# Side-chain swaps in a nanobody designed against cytochrome c

Target, cytochrome c from Myxococcota: MKIWSVLVAFALAGCTGASSTGITEKPCPTDSTLTYASFGQSFIQDNCLECHAHERPILSTQAQVKANASSILEEAVYTDAMPEKGSMSLAEREMLGEWLSCGAP

Starting nanobody (VHH), numbered sequentially along the chain: EVQLVESGGGLVQAGGSLRLSCAASGRTESIAFMGWFRQAPGKERTFVARIFWDSGKTYYADSVKGRFTISRDNAKNTVYLQMNSLKPEDTAIYYCAAELRRARYNFQLYWGQGTQVTVSS

Here is the predicted structure of the unmutated complex.
Amino acid sequence: MKIWSVLVAFALAGCTGASSTGITEKPCPTDSTLTYASFGQSFIQDNCLECHAHERPILSTQAQVKANASSILEEAVYTDAMPEKGSMSLAEREMLGEWLSCGAP
Amino acid sequence: EVQLVESGGGLVQAGGSLRLSCAASGRTESIAFMGWFRQAPGKERTFVARIFWDSGKTYYADSVKGRFTISRDNAKNTVYLQMNSLKPEDTAIYYCAAELRRARYNFQLYWGQGTQVTVSS
């Protein structure tokens, strides 16, 4: 089975160590406006799909993002382990976190 | 809170270009991103483009990639949308949007009044 341990799996490509971003788990805000159509699709496409269109976890669809939300939170929101190449700002990670906390609607 | 004022809309023939501007005023230090959405008659408001304020990183809807360019002037708290190769399908009210961080690490979306863009064939 090629299933990663969900919460603490580091990518096999190996960062030199993920650092905390300072973002912590938060409940979905009742007035959140973030959706896959308005935010998530373009965000995932531009930040994740160079690799994750063909490497596990596959994130090409909204359903795949929902299924992997906990790993995305750990690797790209609570820490900076992902993306391995390029960069995401604190504001980008916070917004990704909000969207995912709401169930990636 | 912020106030957002759009300008630059109008009537243009297919294949033409327009440049939209949106100036933000008020509590602008909390802006996470600014961007543009559009709403065609009888349709939902849909995402067009956004630019993150701290990094300058841009995101686009697939339908406008390669034709539209979002940019910013942080000193003027202004975002721009350069729209090239316009098609009749781009006809809509274009709304400026700003996402602001609230004090408790939540975000609030603010809207401008909208500016009409009409692309005639």

All structures and effects described here are computed predictions, and none has been confirmed by experiment.

## The CDR3 loop and Lys57 of CDR2

The first variant combines R104S and F107L in CDR3, and predicted affinity falls sharply. In the starting nanobody, Phe107 rests against target Glu94 and Met95 and forms a backbone hydrogen bond to target Glu98, while Arg104 has no stable partner. The variant cannot be placed reliably on the target, so loss of the aromatic ring is only a plausible cause. The starting design remains the parent sequence, on which new swaps are made.

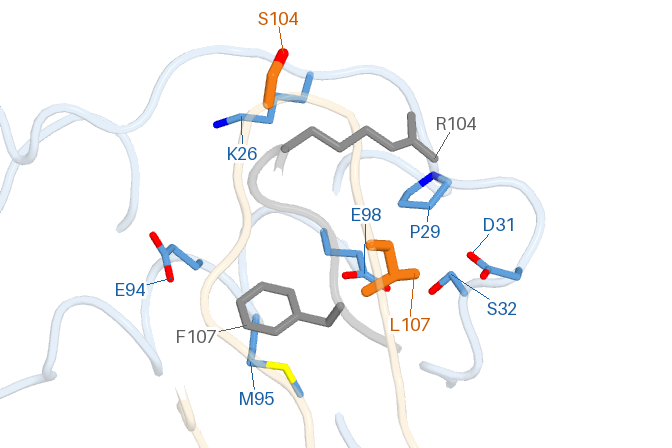
F107L and R104S with target Lys26, Glu94, Met95 and Glu98; in close-ups, old side chains are gray, new ones orange and target residues blue. Each close-up shows one of several predicted models, with close polar atoms joined by dashes; a bond that most other predictions lack is treated as absent in the text.

With K57R and Q108P, predicted binding is essentially unchanged. Arg57 reproduces the lysine's salt bridge to target Glu92 and its hydrogen bonds to target Asn47 and the Ser87 backbone, suggesting that either positive side chain serves. Position 108 in CDR3 only grazes target Asp31 in both forms. Neither swap is kept.

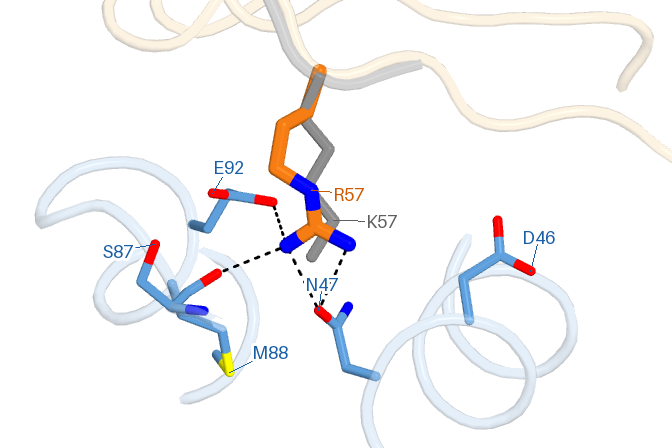
K57R with target Asn47, Ser87 and Glu92.

Pairing R104S with Y105G is predicted to improve binding, and this variant becomes the parent sequence. Position 104 still has no stable partner, and glycine gives up the contact between Tyr105 and target Lys26, so the contacts do not explain the gain. The tolerance of Ser104 here does point to F107L as the likely liability in the first variant.

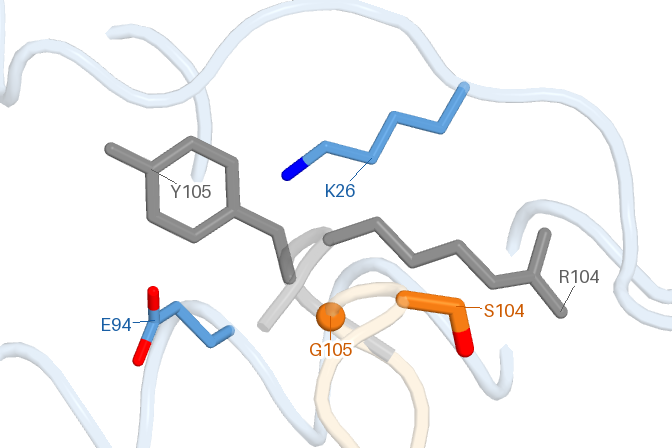
Y105G and R104S with target Lys26 and Glu94.

K57R together with T58V leaves predicted affinity about level, and the parent sequence stands. Arginine again preserves the lysine's polar contacts, and position 58 stays at the fringe of target Asp46. Binder Asp54 gains a hydrogen bond to target Ser89 without evident benefit.

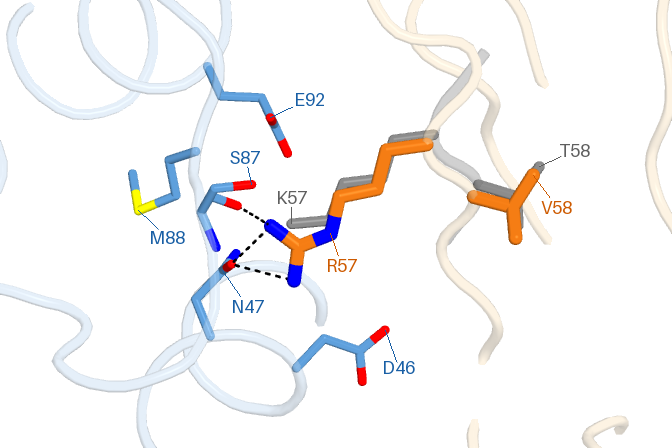
K57R and T58V with target Asp46, Asn47, Ser87 and Glu92.

## Positions 33 and 109 and the polar contacts of CDR2

F33Y in CDR1 and L109V in CDR3 make little difference to predicted binding and are not retained. Position 33 still lies against target Met95, and position 109 against target Thr33. These sites appear to tolerate an added hydroxyl and a shorter aliphatic chain, respectively.

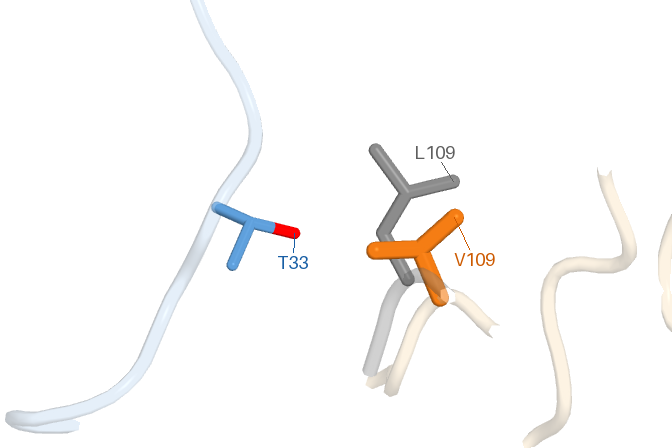
L109V with target Thr33.

The variant carrying K57L and Y59Q is predicted to bind much more weakly and is set aside. Leucine cannot supply the salt bridge or hydrogen bonds of Lys57. Tyr59 contacts target Phe43, Asp46 and Glu92 and hydrogen bonds to Asn47 and Glu92, whereas Gln59 engages only target Ser42 and Asp46. Binder Lys65 also loses its salt bridge to that aspartate. Leaving target Asn47 and Glu92 without these polar partners probably accounts for much of the loss.

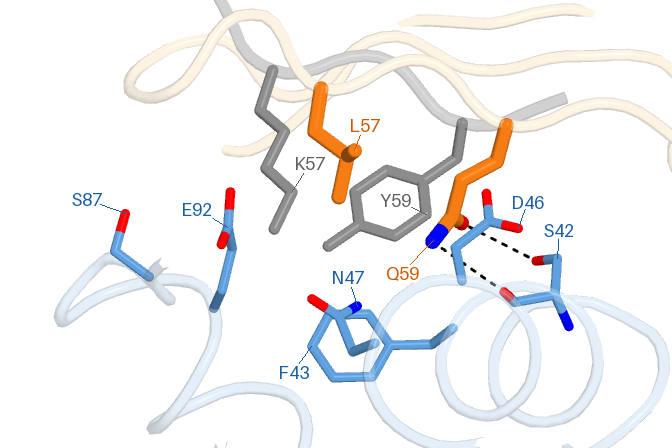
Y59Q and K57L with target Ser42, Phe43, Asp46, Asn47 and Glu92.

Combining R50H with F107Y is predicted to impair binding severely. In the parent sequence, which is retained, Arg50 of CDR2 lies against target Phe39 and hydrogen bonds to target Ser42 and the Ser38 backbone. The shorter histidine may not reach these partners, but the variant has no dependable modelled position, and the two swaps cannot be separated.

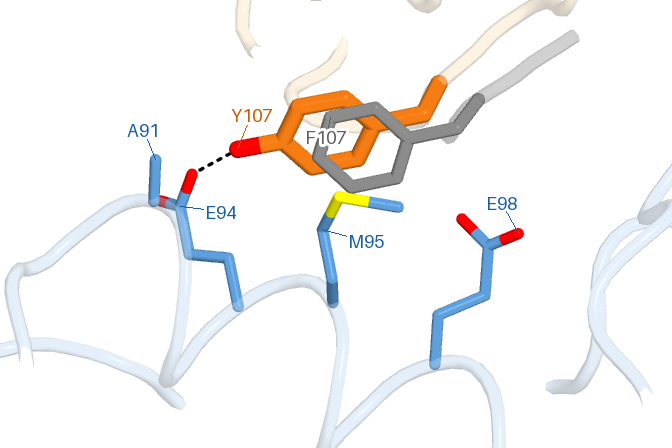
F107Y with target Ala91, Glu94, Met95 and Glu98.

With F33V and L109E, predicted affinity rises markedly, and both swaps join the parent sequence. The smaller Val33 maintains contact with target Met95. Glu109 sits against target Thr33 as leucine does, and adds a hydrogen bond to it. Binder Asp54 also gains hydrogen bonds to target Ser89 and the Ala91 backbone. The new polar contacts and the reduced bulk may both help, although neither swap is tested alone.

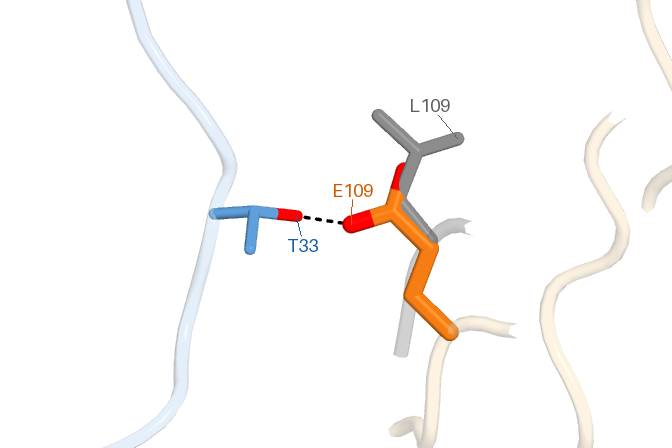
L109E with target Thr33.

## The CDR2 aromatics and positions 106 and 107

F52Y and N106V produce a steep fall in predicted affinity and are discarded. Binder Phe52 nestles among target Phe43, Ala91, Glu92 and Met95. Tyrosine loses the Phe43 contact, perhaps because its hydroxyl suits this largely nonpolar patch poorly. Val106 lacks the asparagine's contact with target Pro29, and the hydrogen bonds from binder Asp54 and Phe107 to the target also disappear.

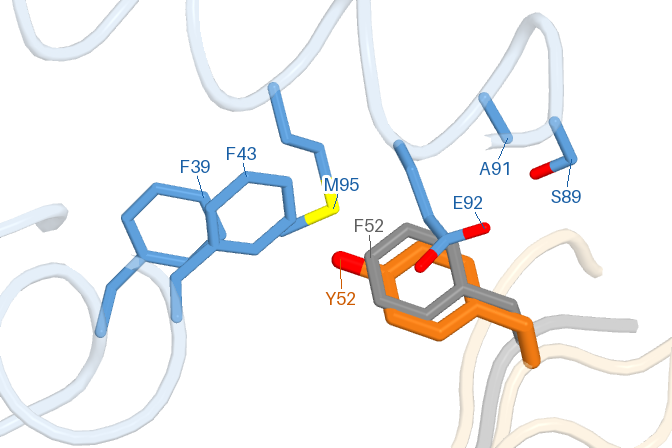
F52Y with target Phe43, Ala91, Glu92 and Met95.

The variant with W53L and N106S is predicted to bind more tightly and becomes the parent sequence. Neither tryptophan nor leucine at position 53 touches the target consistently, and Ser106 meets target Pro29 just as asparagine does. The contacts leave this improvement unexplained.

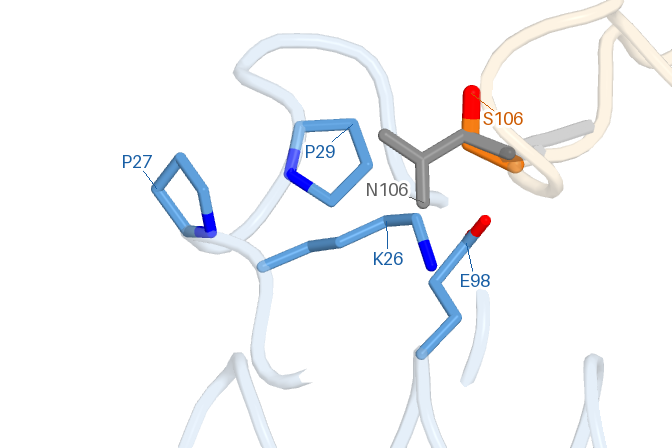
N106S with target Lys26, Pro27, Pro29 and Glu98.

When Y59R accompanies F107Y, predicted affinity falls far below that of the parent sequence, and neither is kept. Tyr107 preserves the phenylalanine's contacts, reaches target Ala91 and adds a hydrogen bond to target Glu94. Arg59, however, retains only target Asp46, and binder Phe52 loses target Ala91 and Met95. The CDR2 losses seem to outweigh the additions, suggesting that positive charge cannot replace Tyr59 even beside acidic residues.

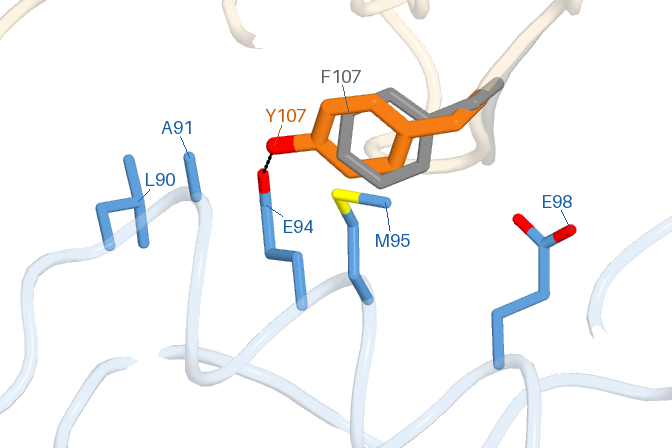
F107Y with target Leu90, Ala91, Glu94, Met95 and Glu98.

F52G with F107Y is predicted to impair binding greatly and is also dropped. No reliable arrangement of the complex emerges. Glycine removes the ring that spans target Phe43 and Met95, a likely cost, though Tyr107 may contribute too.

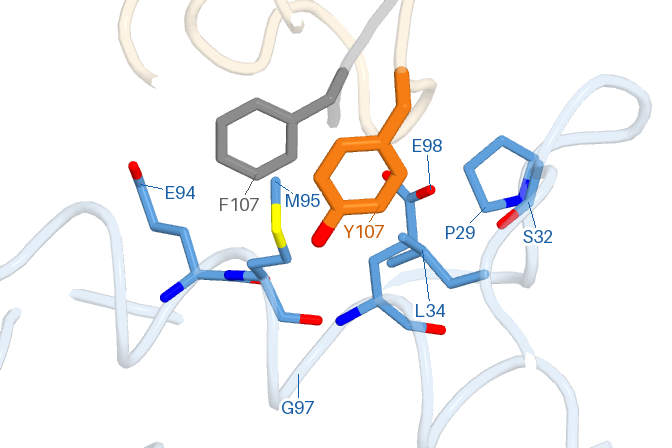
F107Y, with the variant laid onto the parent's pose, beside target Pro29, Glu94, Met95 and Glu98.

## The charged CDR residues and their neighbors

K57R and S104R have no appreciable effect on predicted affinity, so the parent sequence stays. Arg57 holds the lysine's partners, and position 104 only brushes target Lys26 as either residue. Since restoring Arg104 costs little here, the earlier gain from R104S and Y105G more likely stems from the glycine.

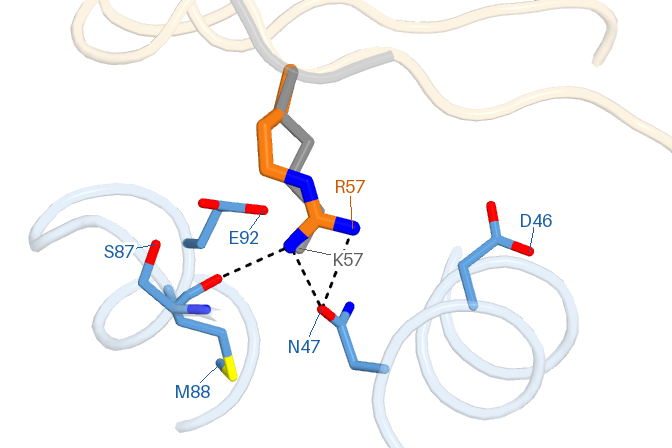
K57R with target Asp46, Asn47, Ser87 and Glu92.

A variant bearing V33L and R101N is predicted to bind far more weakly and is not carried forward. Leu33 still meets target Met95, but the short, neutral Asn101 cannot form the arginine's salt bridge from CDR3 to target Glu94. Binder Arg50 and Phe52 also lose contact with target Phe39 and Phe43, respectively. The missing charge pair is a reasonable explanation, though an effect of leucine is not excluded.

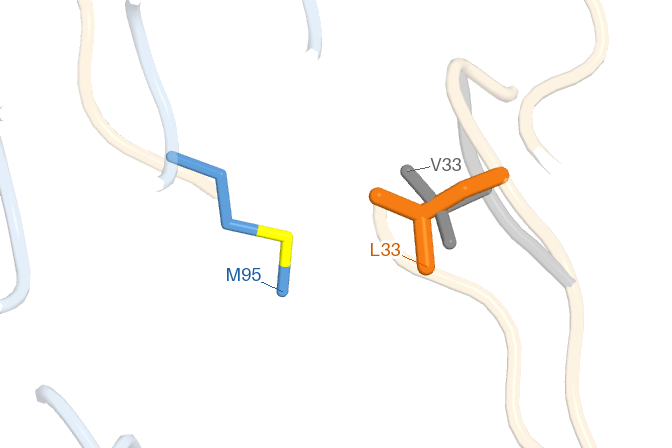
V33L with target Met95.

For R50H with F107V, predicted affinity falls heavily, and the parent sequence is unchanged. His50 only skims target Ser38 and Phe39, losing the backbone hydrogen bond, and Val107 has no lasting contact with the target. Binder Phe52 and Ser106 separate from target Phe43 and Pro29, respectively. Both replacements may be too short for their sites.

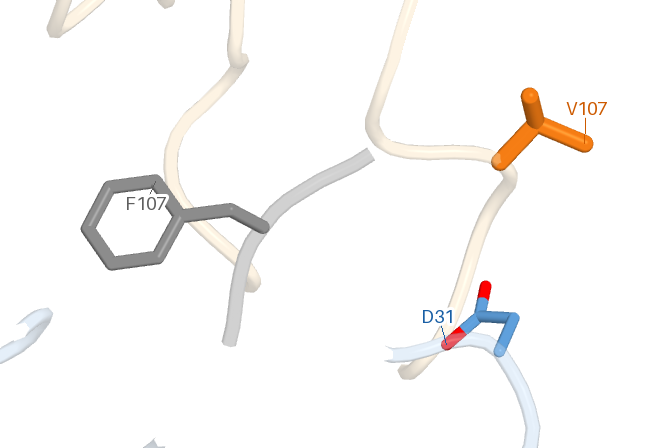
F107V, with the parent binder laid onto the variant's pose, beside target Asp31.

R50K and R102S are predicted to impair binding, though less drastically, and are not adopted. Lys50 keeps the hydrogen bond to the target Ser38 backbone but leaves Phe39, whose ring may prefer arginine's flat guanidinium group. Ser102 forfeits the salt bridge to target Asp31, and binder Phe52 again loses target Phe43. Either swap could be responsible.

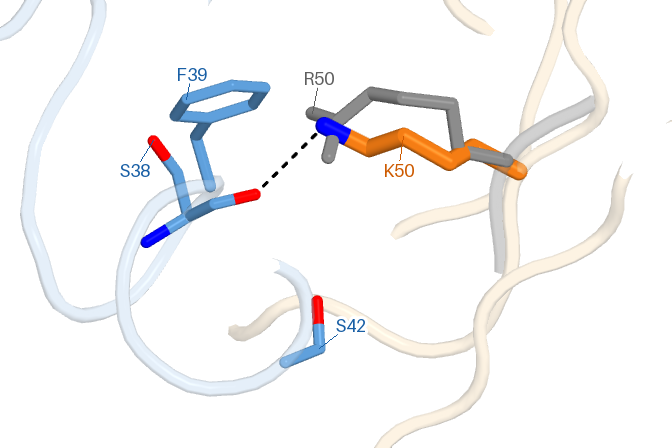
R50K with target Ser38, Phe39 and Ser42.

With K57R and E99F, predicted affinity holds steady, and the parent sequence is retained. Arg57 once more matches lysine. Position 99 in CDR3 leans on target Met95 as either glutamate or phenylalanine, so this contact appears not to depend on charge.

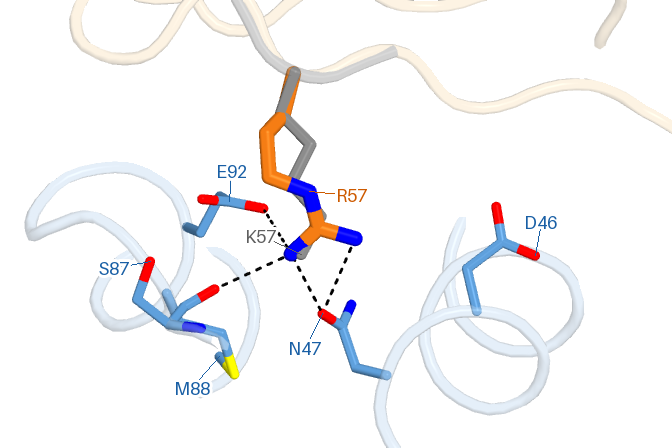
K57R with target Asn47, Ser87, Met88 and Glu92.

F52A combined with Y59R is predicted to bind much more weakly and is rejected. The swaps remove two CDR2 rings that both contact target Phe43 and Glu92 in the parent sequence. That loss is a likely cause, but the variant's placement is too uncertain to assign new contacts.

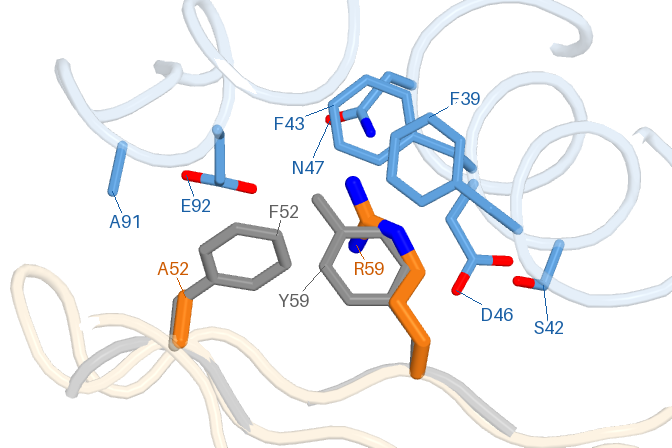
Y59R and F52A, with the variant laid onto the parent's pose, beside target Phe43, Asp46, Asn47 and Glu92.

## The interface as a whole

The best design carries F33V, W53L, R104S, Y105G, N106S and L109E. It is predicted to bind much more tightly than the starting nanobody, through a confidently modelled interface.

Final sequence: EVQLVESGGGLVQAGGSLRLSCAASGRTESIAVMGWFRQAPGKERTFVARIFLDSGKTYYADSVKGRFTISRDNAKNTVYLQMNSLKPEDTAIYYCAAELRRASGSFQEYWGQGTQVTVSS

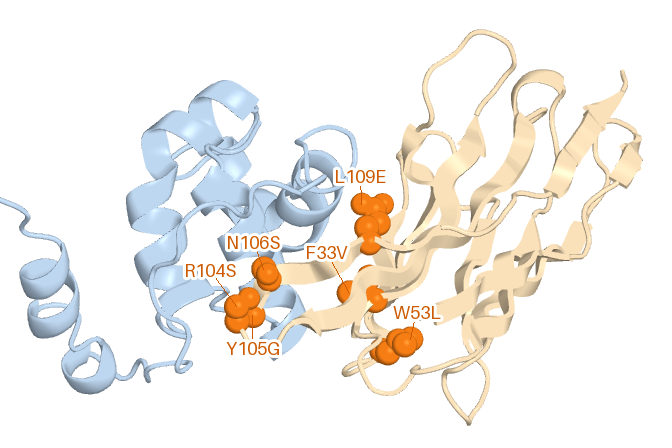
The final complex, with the target pale blue, the binder pale orange and side chains that differ from the start as orange spheres.

The predictions favor a binder that sets aromatic rings against the target's helices: Phe52 against Phe43, Ala91, Glu92 and Met95, Tyr59 hydrogen bonded to Asn47 and Glu92, and Phe107 against Glu94 and Met95. Around these rings they favor long, positive side chains. Binder Lys57 or Arg57 pairs with target Glu92, Arg101 with target Glu94 and Arg102 with target Asp31, while Arg50 reaches target Ser38 and Phe39.

The largest predicted gain combines a compact valine at position 33, facing target Met95, with a glutamate at 109 that hydrogen bonds to target Thr33. Ser104 with Gly105, and Leu53 with Ser106, are also favored, for reasons the contacts do not reveal. Because all swaps come in pairs, preferences at single positions remain inferences. Within that limit, the predictions argue against shrinking or replacing the three rings, even by changing phenylalanine to tyrosine, and against shortening Arg50 or removing the positive charges that face the target's acidic residues.